The target is a peptide methionine sulfoxide reductase from Flavobacteriaceae, possibly just one domain of it. The binding site is a surface of strands and adjoining loops, mixing aromatic, polar and charged side chains.

Target sequence: MMLPYLNSIPEGFCKGFYNKTPYRITKQIFNKGKSGKIFAEASDGSDFISLNYYITKRGFLLKPCEMASEKVVHFLRNITLCNETLSRENHLQK

The binder is a helical miniprotein of 89 residues, with this starting sequence: NNEILSEKELEKLRKKYLKRAKKIIKKLKKFEKKLKKAGIEGDKSDEVELLLLMAQNAYENIKYRLYSHKVAQSEIDRIKQDAKELINN

Predicted complex (target, then binder):
């Protein structure tokens, strides 16, 4: 189930780590939340991720742009976002 | 140079695919209304929902220049063919 991984990425711009490499991530939402696009670019220019997604009555559909589905699935499952890092810092301040 | 397009050629292609996306969206919305009026649910209804979302999403990506011309072409051509098959079958 990929929807939770997708939903963990905030609309707009964020940063994260994938394969020990910083990525700049942009999520744009269209059609009242029923579709969108995620684009992510390694800060060193080594790679990028591009995908569309669709939410229908039948479920969630993930469609990569110019790359294999496995690549975008692996990215979504394994990206660590800056939001997670900030949350951990707040907990350490307990 | 056929491999490198000028800014004018790229803008012409963008306008072309925006027009095509609009036409596809119109056809799919018309078909959706036809199915709804006939009370048809199931596979055809689900397929038109998905294709309409895909066409609308492609339109937005092309409008905001989020697609390369290559991606715009392949997405619009695929959606057009799928819509044709859905409506005619």
């Amino acid at each position: 189930m990929m929807l939770p991984y997708l939903n963990s990425i905030p609309e707009g711009f964020c940063k994260g780590f994938y394969n020990k490499t910083p990525y700049r991530i942009t999520k744009q939402i269209f059609n009242k939340g029923k579709s969108g696009k995620i684009f992510a670019e390694a800060s060193d220019g080594s790679d990028f991720i591009s995908l569309n997604y669709y939410i229908t009555k039948r479920g969630f559909l993930l469609k990569p742009c110019e790359m294999a589905s496995e690549k975008v699935v692996h990215f979504l499952r394994n990206i660590t976002l800056c939001n997670e890092t900030l949350s951990r810092e707040n907990h350490l301040q307990k | 140079n056929n491999e490198i397009l000028s800014e004018k050629e790229l803008e012409k292609l963008r306008k072309k695919y925006l027009k095509r996306a609009k036409k596809i969206i119109k056809k799919l919305k018309k078909f959706e209304k036809k199915l709804k009026k006939a009370g048809i649910e199931g596979d055809k209804s689900d397929e038109v929902e998905l294709l309409l979302l895909m066409a609308q999403n492609a339109y937005e990506n092309i409008k905001y220049r989020l697609y390369s011309h290559k991606v715009a072409q392949s997405e619009i051509d695929r959606i057009k063919q799928d819509a044709k098959e859905l409506i005619n079958n």

All structures and changes in binding described here are computed predictions, unconfirmed by measurement.

The binder's helix 2 lies across the target's strands, around F30, N52 and Y54, while the following loop sits near the target's K37 and helix 3 near its E66. Every mutation is in the binder. Each mutant is made from, and compared with, the best design so far, called the reference.

What happens with V to Y at position 71, in helix 3?

Result: The mutation is predicted to be helpful, and this mutant becomes the reference. Valine touches only the target's E66, whereas tyrosine also reaches C65. The larger side chain probably helps by covering more of this target loop.

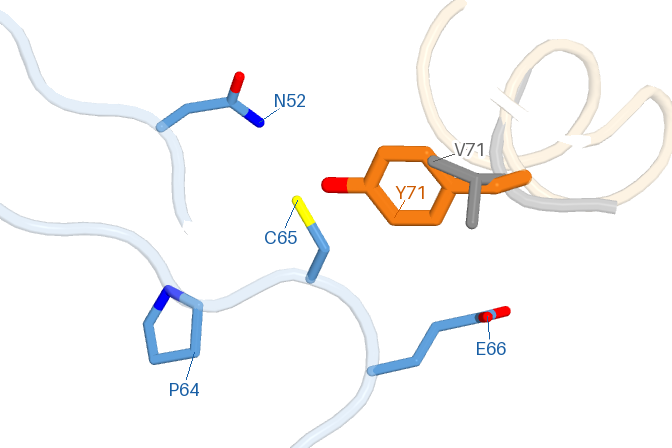
V to Y at position 71 near the target's C65 and E66, with the old side chain gray, the new one orange and target residues blue. Throughout, dashed lines are the polar contacts of just the one model drawn; some don't hold up in repeat predictions, and the text doesn't count them.

How about E to L at position 49, in helix 2, with Y to L at position 71?

Result: The pair is predicted to be harmless, with no gain, so the reference stays. L49 gives up glutamate's contacts with the target's T56 and K57, including a hydrogen bond to the K57 backbone. L71 still covers the target's C65 and E66, and the binder's S74 gains a hydrogen bond to E66. Leucine may substitute adequately at 71, though opposing effects could be cancelling.

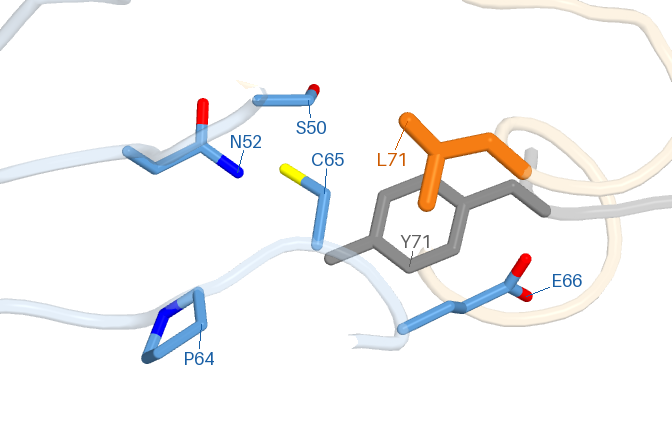
Y to L at position 71, beside the target's P64, C65 and E66.

What does L to D at position 66, in the loop, do?

Result: The modelled interaction gets much weaker. Leucine rests against the target's Q28, F30 and K37, while aspartate finds no lasting contact, and the binder's Y67 loses its hydrogen bond to the target's N52. Despite the nearby lysine, this patch appears to suit a hydrophobic side chain better than a short, charged one.

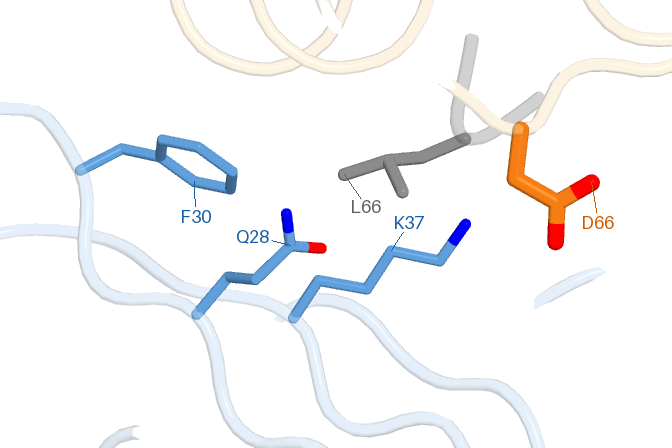
L to D at position 66, with the target's Q28, F30 and K37.

What if helix 2 takes Q to H at position 56, E to T at position 60 and N to K at position 61?

Result: This mutant comes out far behind in the prediction and cannot be placed reliably on the target. In the reference, Q56 grazes the target's N31, E60 lies against F30 and N61 against K37. A lysine beside K37 might be repelled, but no single mutation can be blamed.

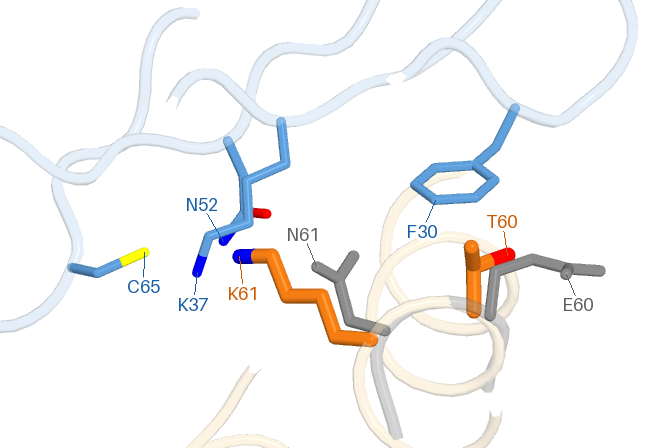
N to K at position 61 and E to T at position 60, overlaid on the reference pose near the target's F30 and K37.

How does N to Y at position 61 fare alongside R to S at position 78, in helix 3?

Result: The combination is expected to hurt. Y61 extends from the target's K37 to Q28 and F30, and S78 removes a positive charge from beside the target's K63. Both look attractive, but the binder's L66 loses contact with F30, so the tyrosine may be displacing a useful neighbor.

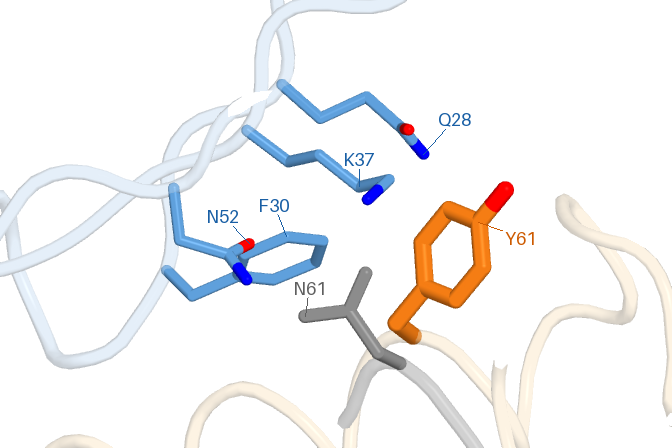
N to Y at position 61, with the target's Q28, F30 and K37.

What follows from E to R at position 49, E to M at position 75 and R to H at position 78?

Result: Predicted binding falls sharply, and the model finds no dependable arrangement for the complex. E49 lies against the target's T56 and K57 in the reference, so arginine could bring like charges together. The helix 3 mutations, near the target's Y54 and K63, may also contribute.

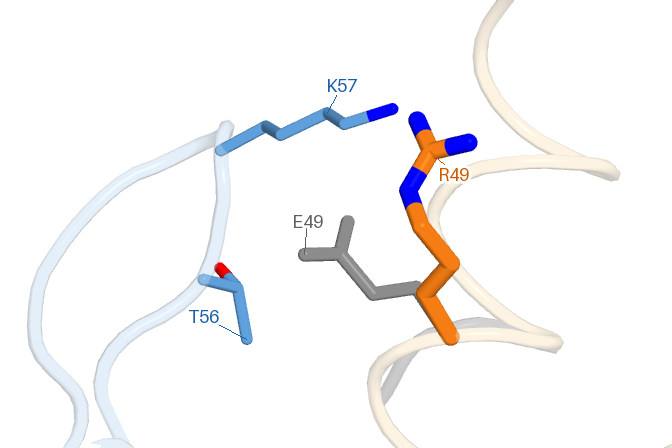
E to R at position 49, overlaid on the reference pose beside the target's T56 and K57.

What about Q to H at position 56, N to A at position 57 and N to Q at position 61, all in helix 2?

Result: Together they are predicted to be very harmful. N57 hydrogen-bonds to the target's S35 and N52, which alanine's methyl group cannot do; A57 touches only F30. Q61 picks up a bond to N52, and H56 still just brushes N31. Losing the polar group at 57 is a plausible cause, although the binder's Y64 and L66 also leave F30.

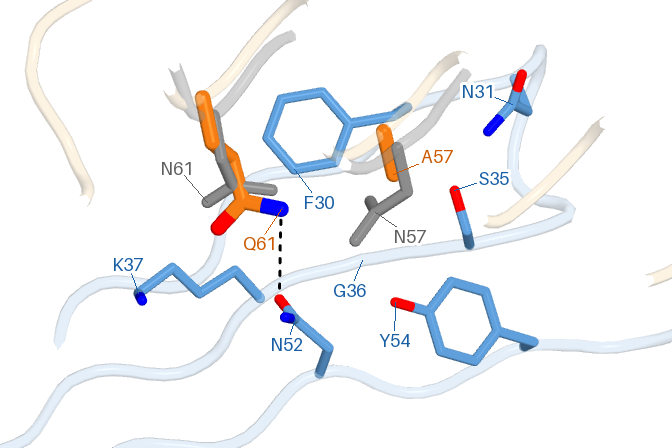
N to A at position 57 and N to Q at position 61, near the target's F30, S35, K37 and N52.

What is the effect of D to P at position 46, in helix 2?

Result: The modelled interaction is about unchanged, and the reference is kept. Proline still touches the target's R58, but the salt bridges to it from the binder's D46 and D43 both disappear. These charge pairs at the edge of the site seem to contribute little.

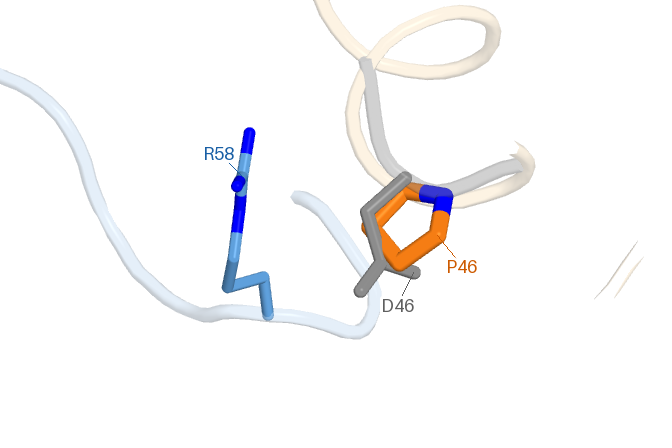
D to P at position 46, beside the target's R58.

How do E to Q at position 49, L to Q at position 53 and Y to F at position 71 work together?

Result: They are expected to hurt badly. Q49 loses its hold on the target, while F71 keeps C65 and E66 and adds F48. L53 nestles among the target's N31, K34, S35 and Y54, and glutamine replaces that packing with hydrogen bonds involving backbone atoms. Those bonds may be poor compensation for hydrophobic contact, though the three effects cannot be separated.

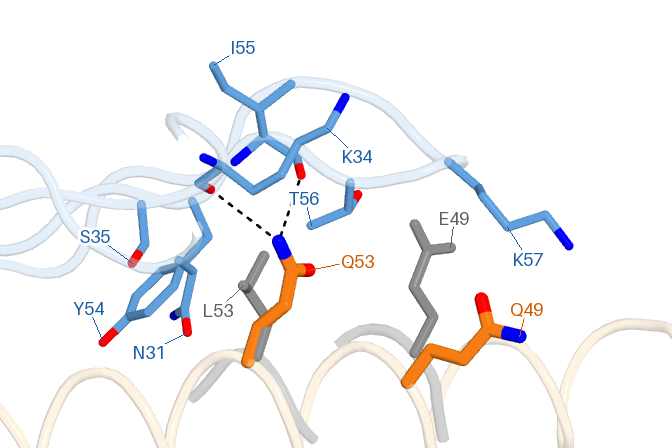
L to Q at position 53 and E to Q at position 49, along the target's K34, Y54, I55 and K57.

What happens with L to W at position 66 and Y to N at position 71?

Result: The prediction puts this mutant far behind. W66 reaches the target's T26 and hydrogen-bonds to Q28, but abandons F30, as does the binder's Y64. N71 keeps the target's E66 and loses C65. Reduced cover at either patch could account for the decline.

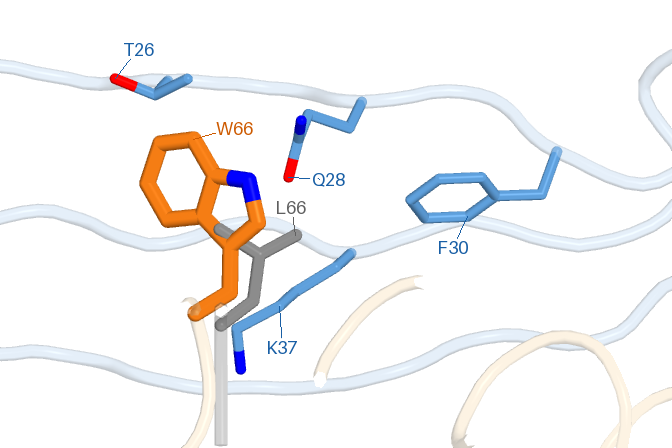
L to W at position 66, with the target's T26, Q28, F30 and K37.

What about combining E to R at position 49, N to M at position 61 and L to F at position 66?

Result: The modelled interaction gets far weaker, leaving the binder's placement uncertain. Arginine again replaces the glutamate beside the target's K57, and two larger side chains enter the region around its F30 and K37. Repulsion and crowding are both possible, but there are no trustworthy contacts to decide between them.

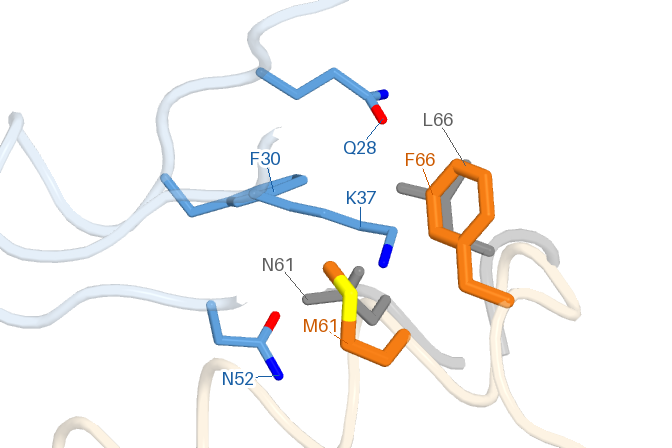
L to F at position 66 and N to M at position 61, overlaid on the reference pose near the target's Q28, F30 and K37.

How does a mutant fare with D to E at position 43 and N to H at position 57, both in helix 2, plus Y to N at position 71?

Result: It comes out behind in the prediction. H57 preserves the hydrogen bonds to the target's S35 and N52 and adds contact with F30 and G36. However, E43 loses the salt bridge to the target's R58, and N71 leaves C65 and scarcely reaches E66. These losses could be masking a good fit at 57.

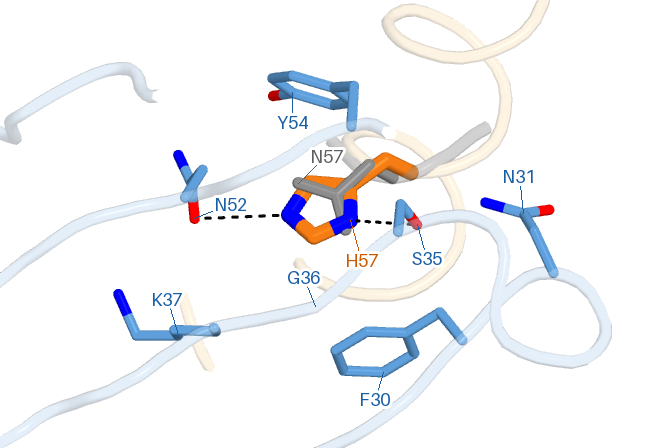
N to H at position 57, among the target's F30, S35, G36, N52 and Y54.

What does L to R at position 53 do on its own?

Result: This mutation is predicted to be strongly harmful. Arginine keeps the target's K34 and Y54 and bonds to the I55 backbone, but loses N31 and S35. It also puts a positive charge next to K34. The spot seems to need leucine's compact, nonpolar packing more than a hydrogen bond.

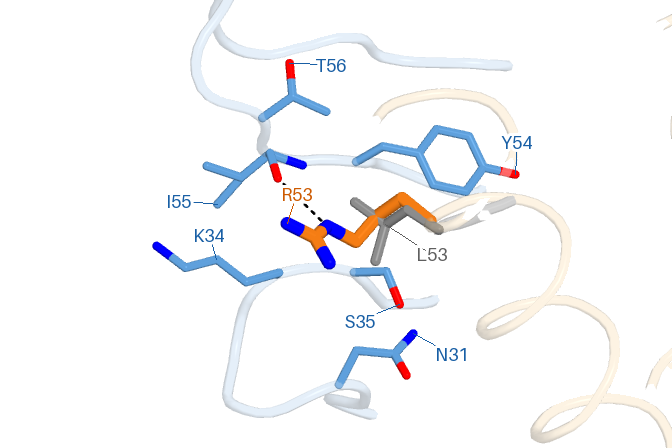
L to R at position 53, with the target's N31, K34, S35, Y54 and I55.

What comes of N to Y at position 57 with E to D at position 75?

Result: Binding is expected to suffer greatly, and no convincing pose emerges. Tyrosine may be too long for the space where N57 bonds to the target's S35 and N52. E75 only skims the target's Y54 in the reference, but an effect of shortening it cannot be excluded.

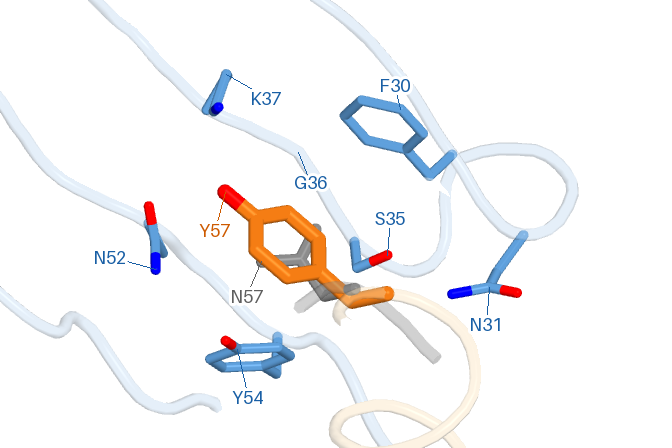
N to Y at position 57, shown with the target's S35, N52 and Y54.

What about E to D at position 47, in helix 2, N to H at position 57 and S to K at position 74, in helix 3?

Result: The modelled interaction gets stronger, and this mutant becomes the reference. H57 again keeps the bonds to the target's S35 and N52 while reaching F30 and G36. Positions 47 and 74 go from no stable contact to salt bridges: K74 with the target's E66, and D47 with its R58, taking over from the binder's D43 and D46. Unlike the earlier histidine mutant, this one retains Y71. The gain belongs to the set as a whole.

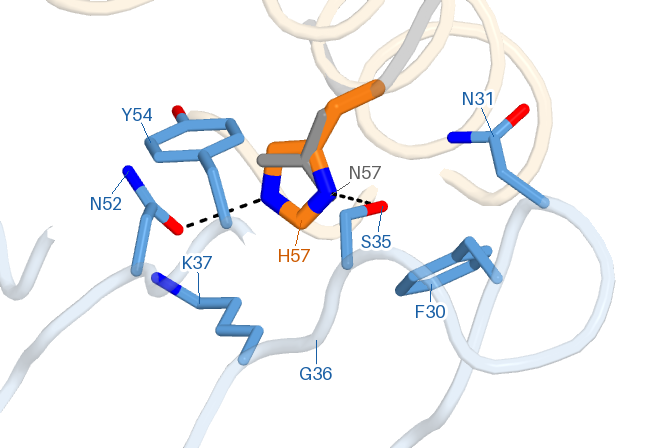
N to H at position 57, with the target's F30, S35, N52 and Y54.

What happens with L to R at position 50, in helix 2, Y to I at position 71 and K to L at position 74?

Result: The set is predicted to be harmful. R50 still touches the target's T56 and L61 but loses leucine's contact with Y54. I71 no longer reaches the target's C65, and L74 trades the salt bridge with E66 for simple contact. Any of these could contribute.

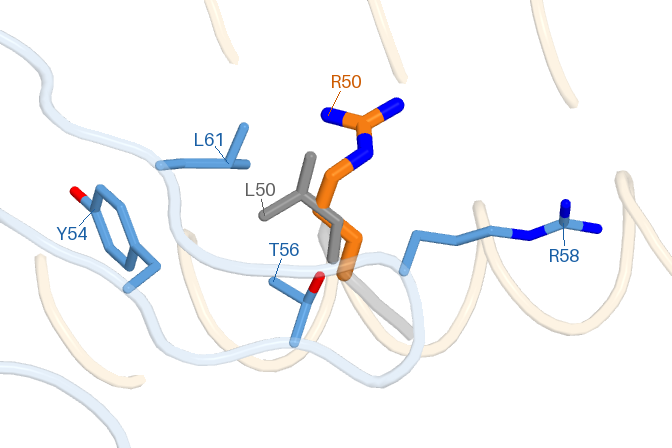
L to R at position 50, near the target's Y54, T56, R58 and L61.

What does E to K at position 11, in helix 1, do?

Result: It comes out level in the prediction, so the reference stands. Neither side chain engages the target, which probably explains why the charge reversal is tolerated.

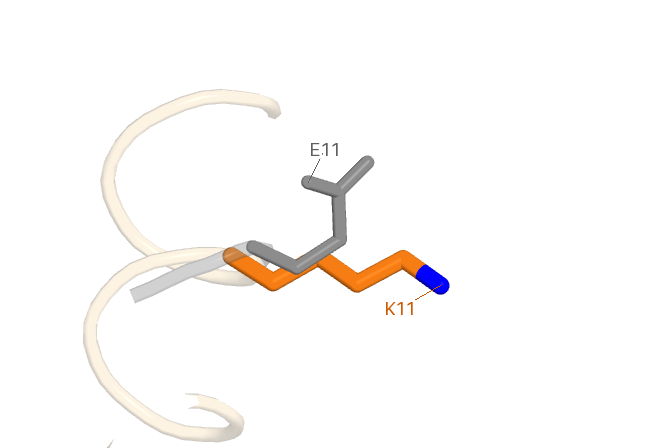
E to K at position 11, with no target residue close enough to draw.

How does N to V at position 61 fare with Y to W at position 67, in the loop?

Result: The pair is expected to help, and this mutant becomes the reference. V61 stays against the target's F30, now with a small nonpolar side chain, and the binder's Y64 regains contact with that ring. W67 keeps tyrosine's hydrogen bond to the target's N52 and adds packing against K37 and N52. Closer packing is a likely explanation, though neither mutation is tested alone.

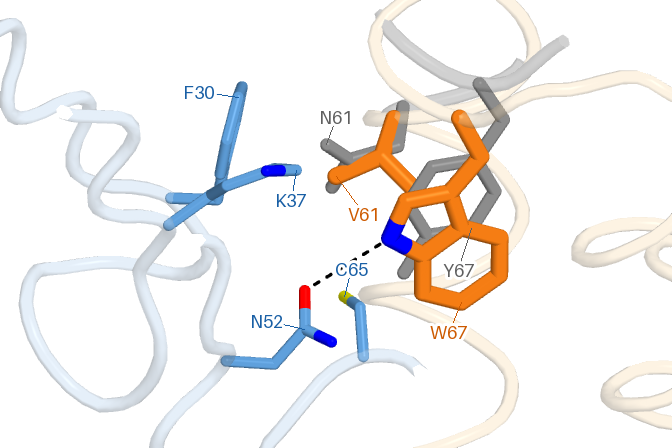
Y to W at position 67 and N to V at position 61, near the target's F30, K37 and N52.

What is the effect of Y to H at position 64, in helix 2?

Result: The swap is predicted to be harmless but no improvement, and it is not kept. Tyrosine rests on the target's F30, while histidine hardly meets it. The other binder residues around that ring may provide enough cover.

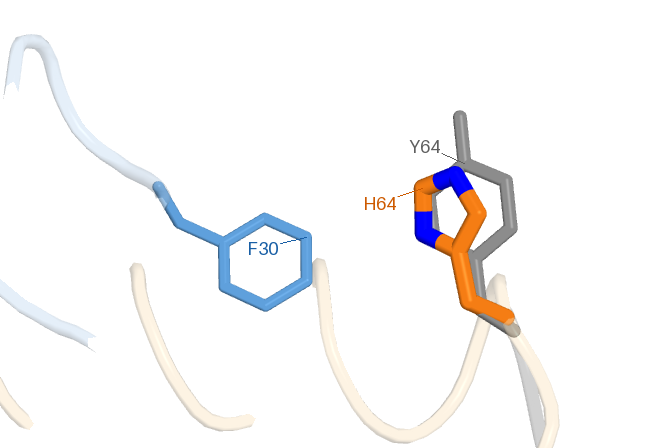
Y to H at position 64, beside the target's F30.

The best design overall carries D47, H57, V61, W67, Y71 and K74 in place of the starting residues. It comes out far ahead of the start in the prediction, with a confidently modelled interface.

Final sequence: NNEILSEKELEKLRKKYLKRAKKIIKKLKKFEKKLKKAGIEGDKSDDVELLLLMAQHAYEVIKYRLWSHKYAQKEIDRIKQDAKELINN

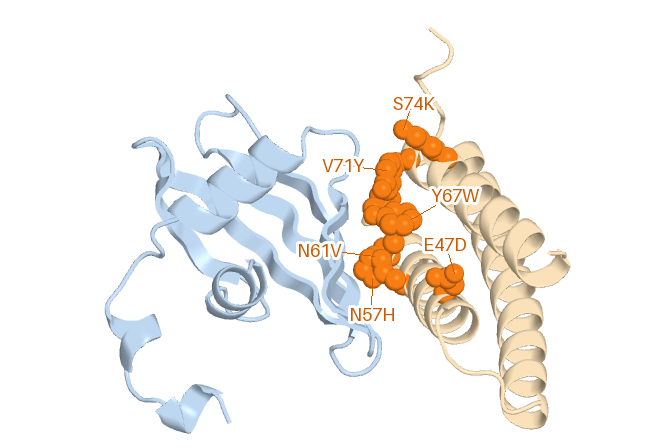
The whole final complex, with the target pale blue, the binder pale orange and the side chains that differ from the start as orange spheres.

For this target, the predictions favor hydrophobic packing around a polar center. The clearest evidence comes from single mutations: leucine at binder position 53 against the target's K34 and Y54, leucine at 66 against its Q28 and F30, and tyrosine at 71 across its C65 and E66. Combined mutations support histidine or asparagine at 57 to bond with the target's S35 and N52, leucine at 50 against its Y54, a small nonpolar residue at 61, tryptophan at 67, and lysine at 74 opposite its E66.

The predictions argue against arginine at 53 and aspartate at 66. Less certainly, they disfavor arginine at 49 or 50, alanine or tyrosine at 57, large side chains at 61 and 66, and asparagine at 71. Binder positions 11, 46 and 64 tolerate the changes tried, and an extra hydrogen bond is no assurance of stronger predicted binding when it costs existing packing.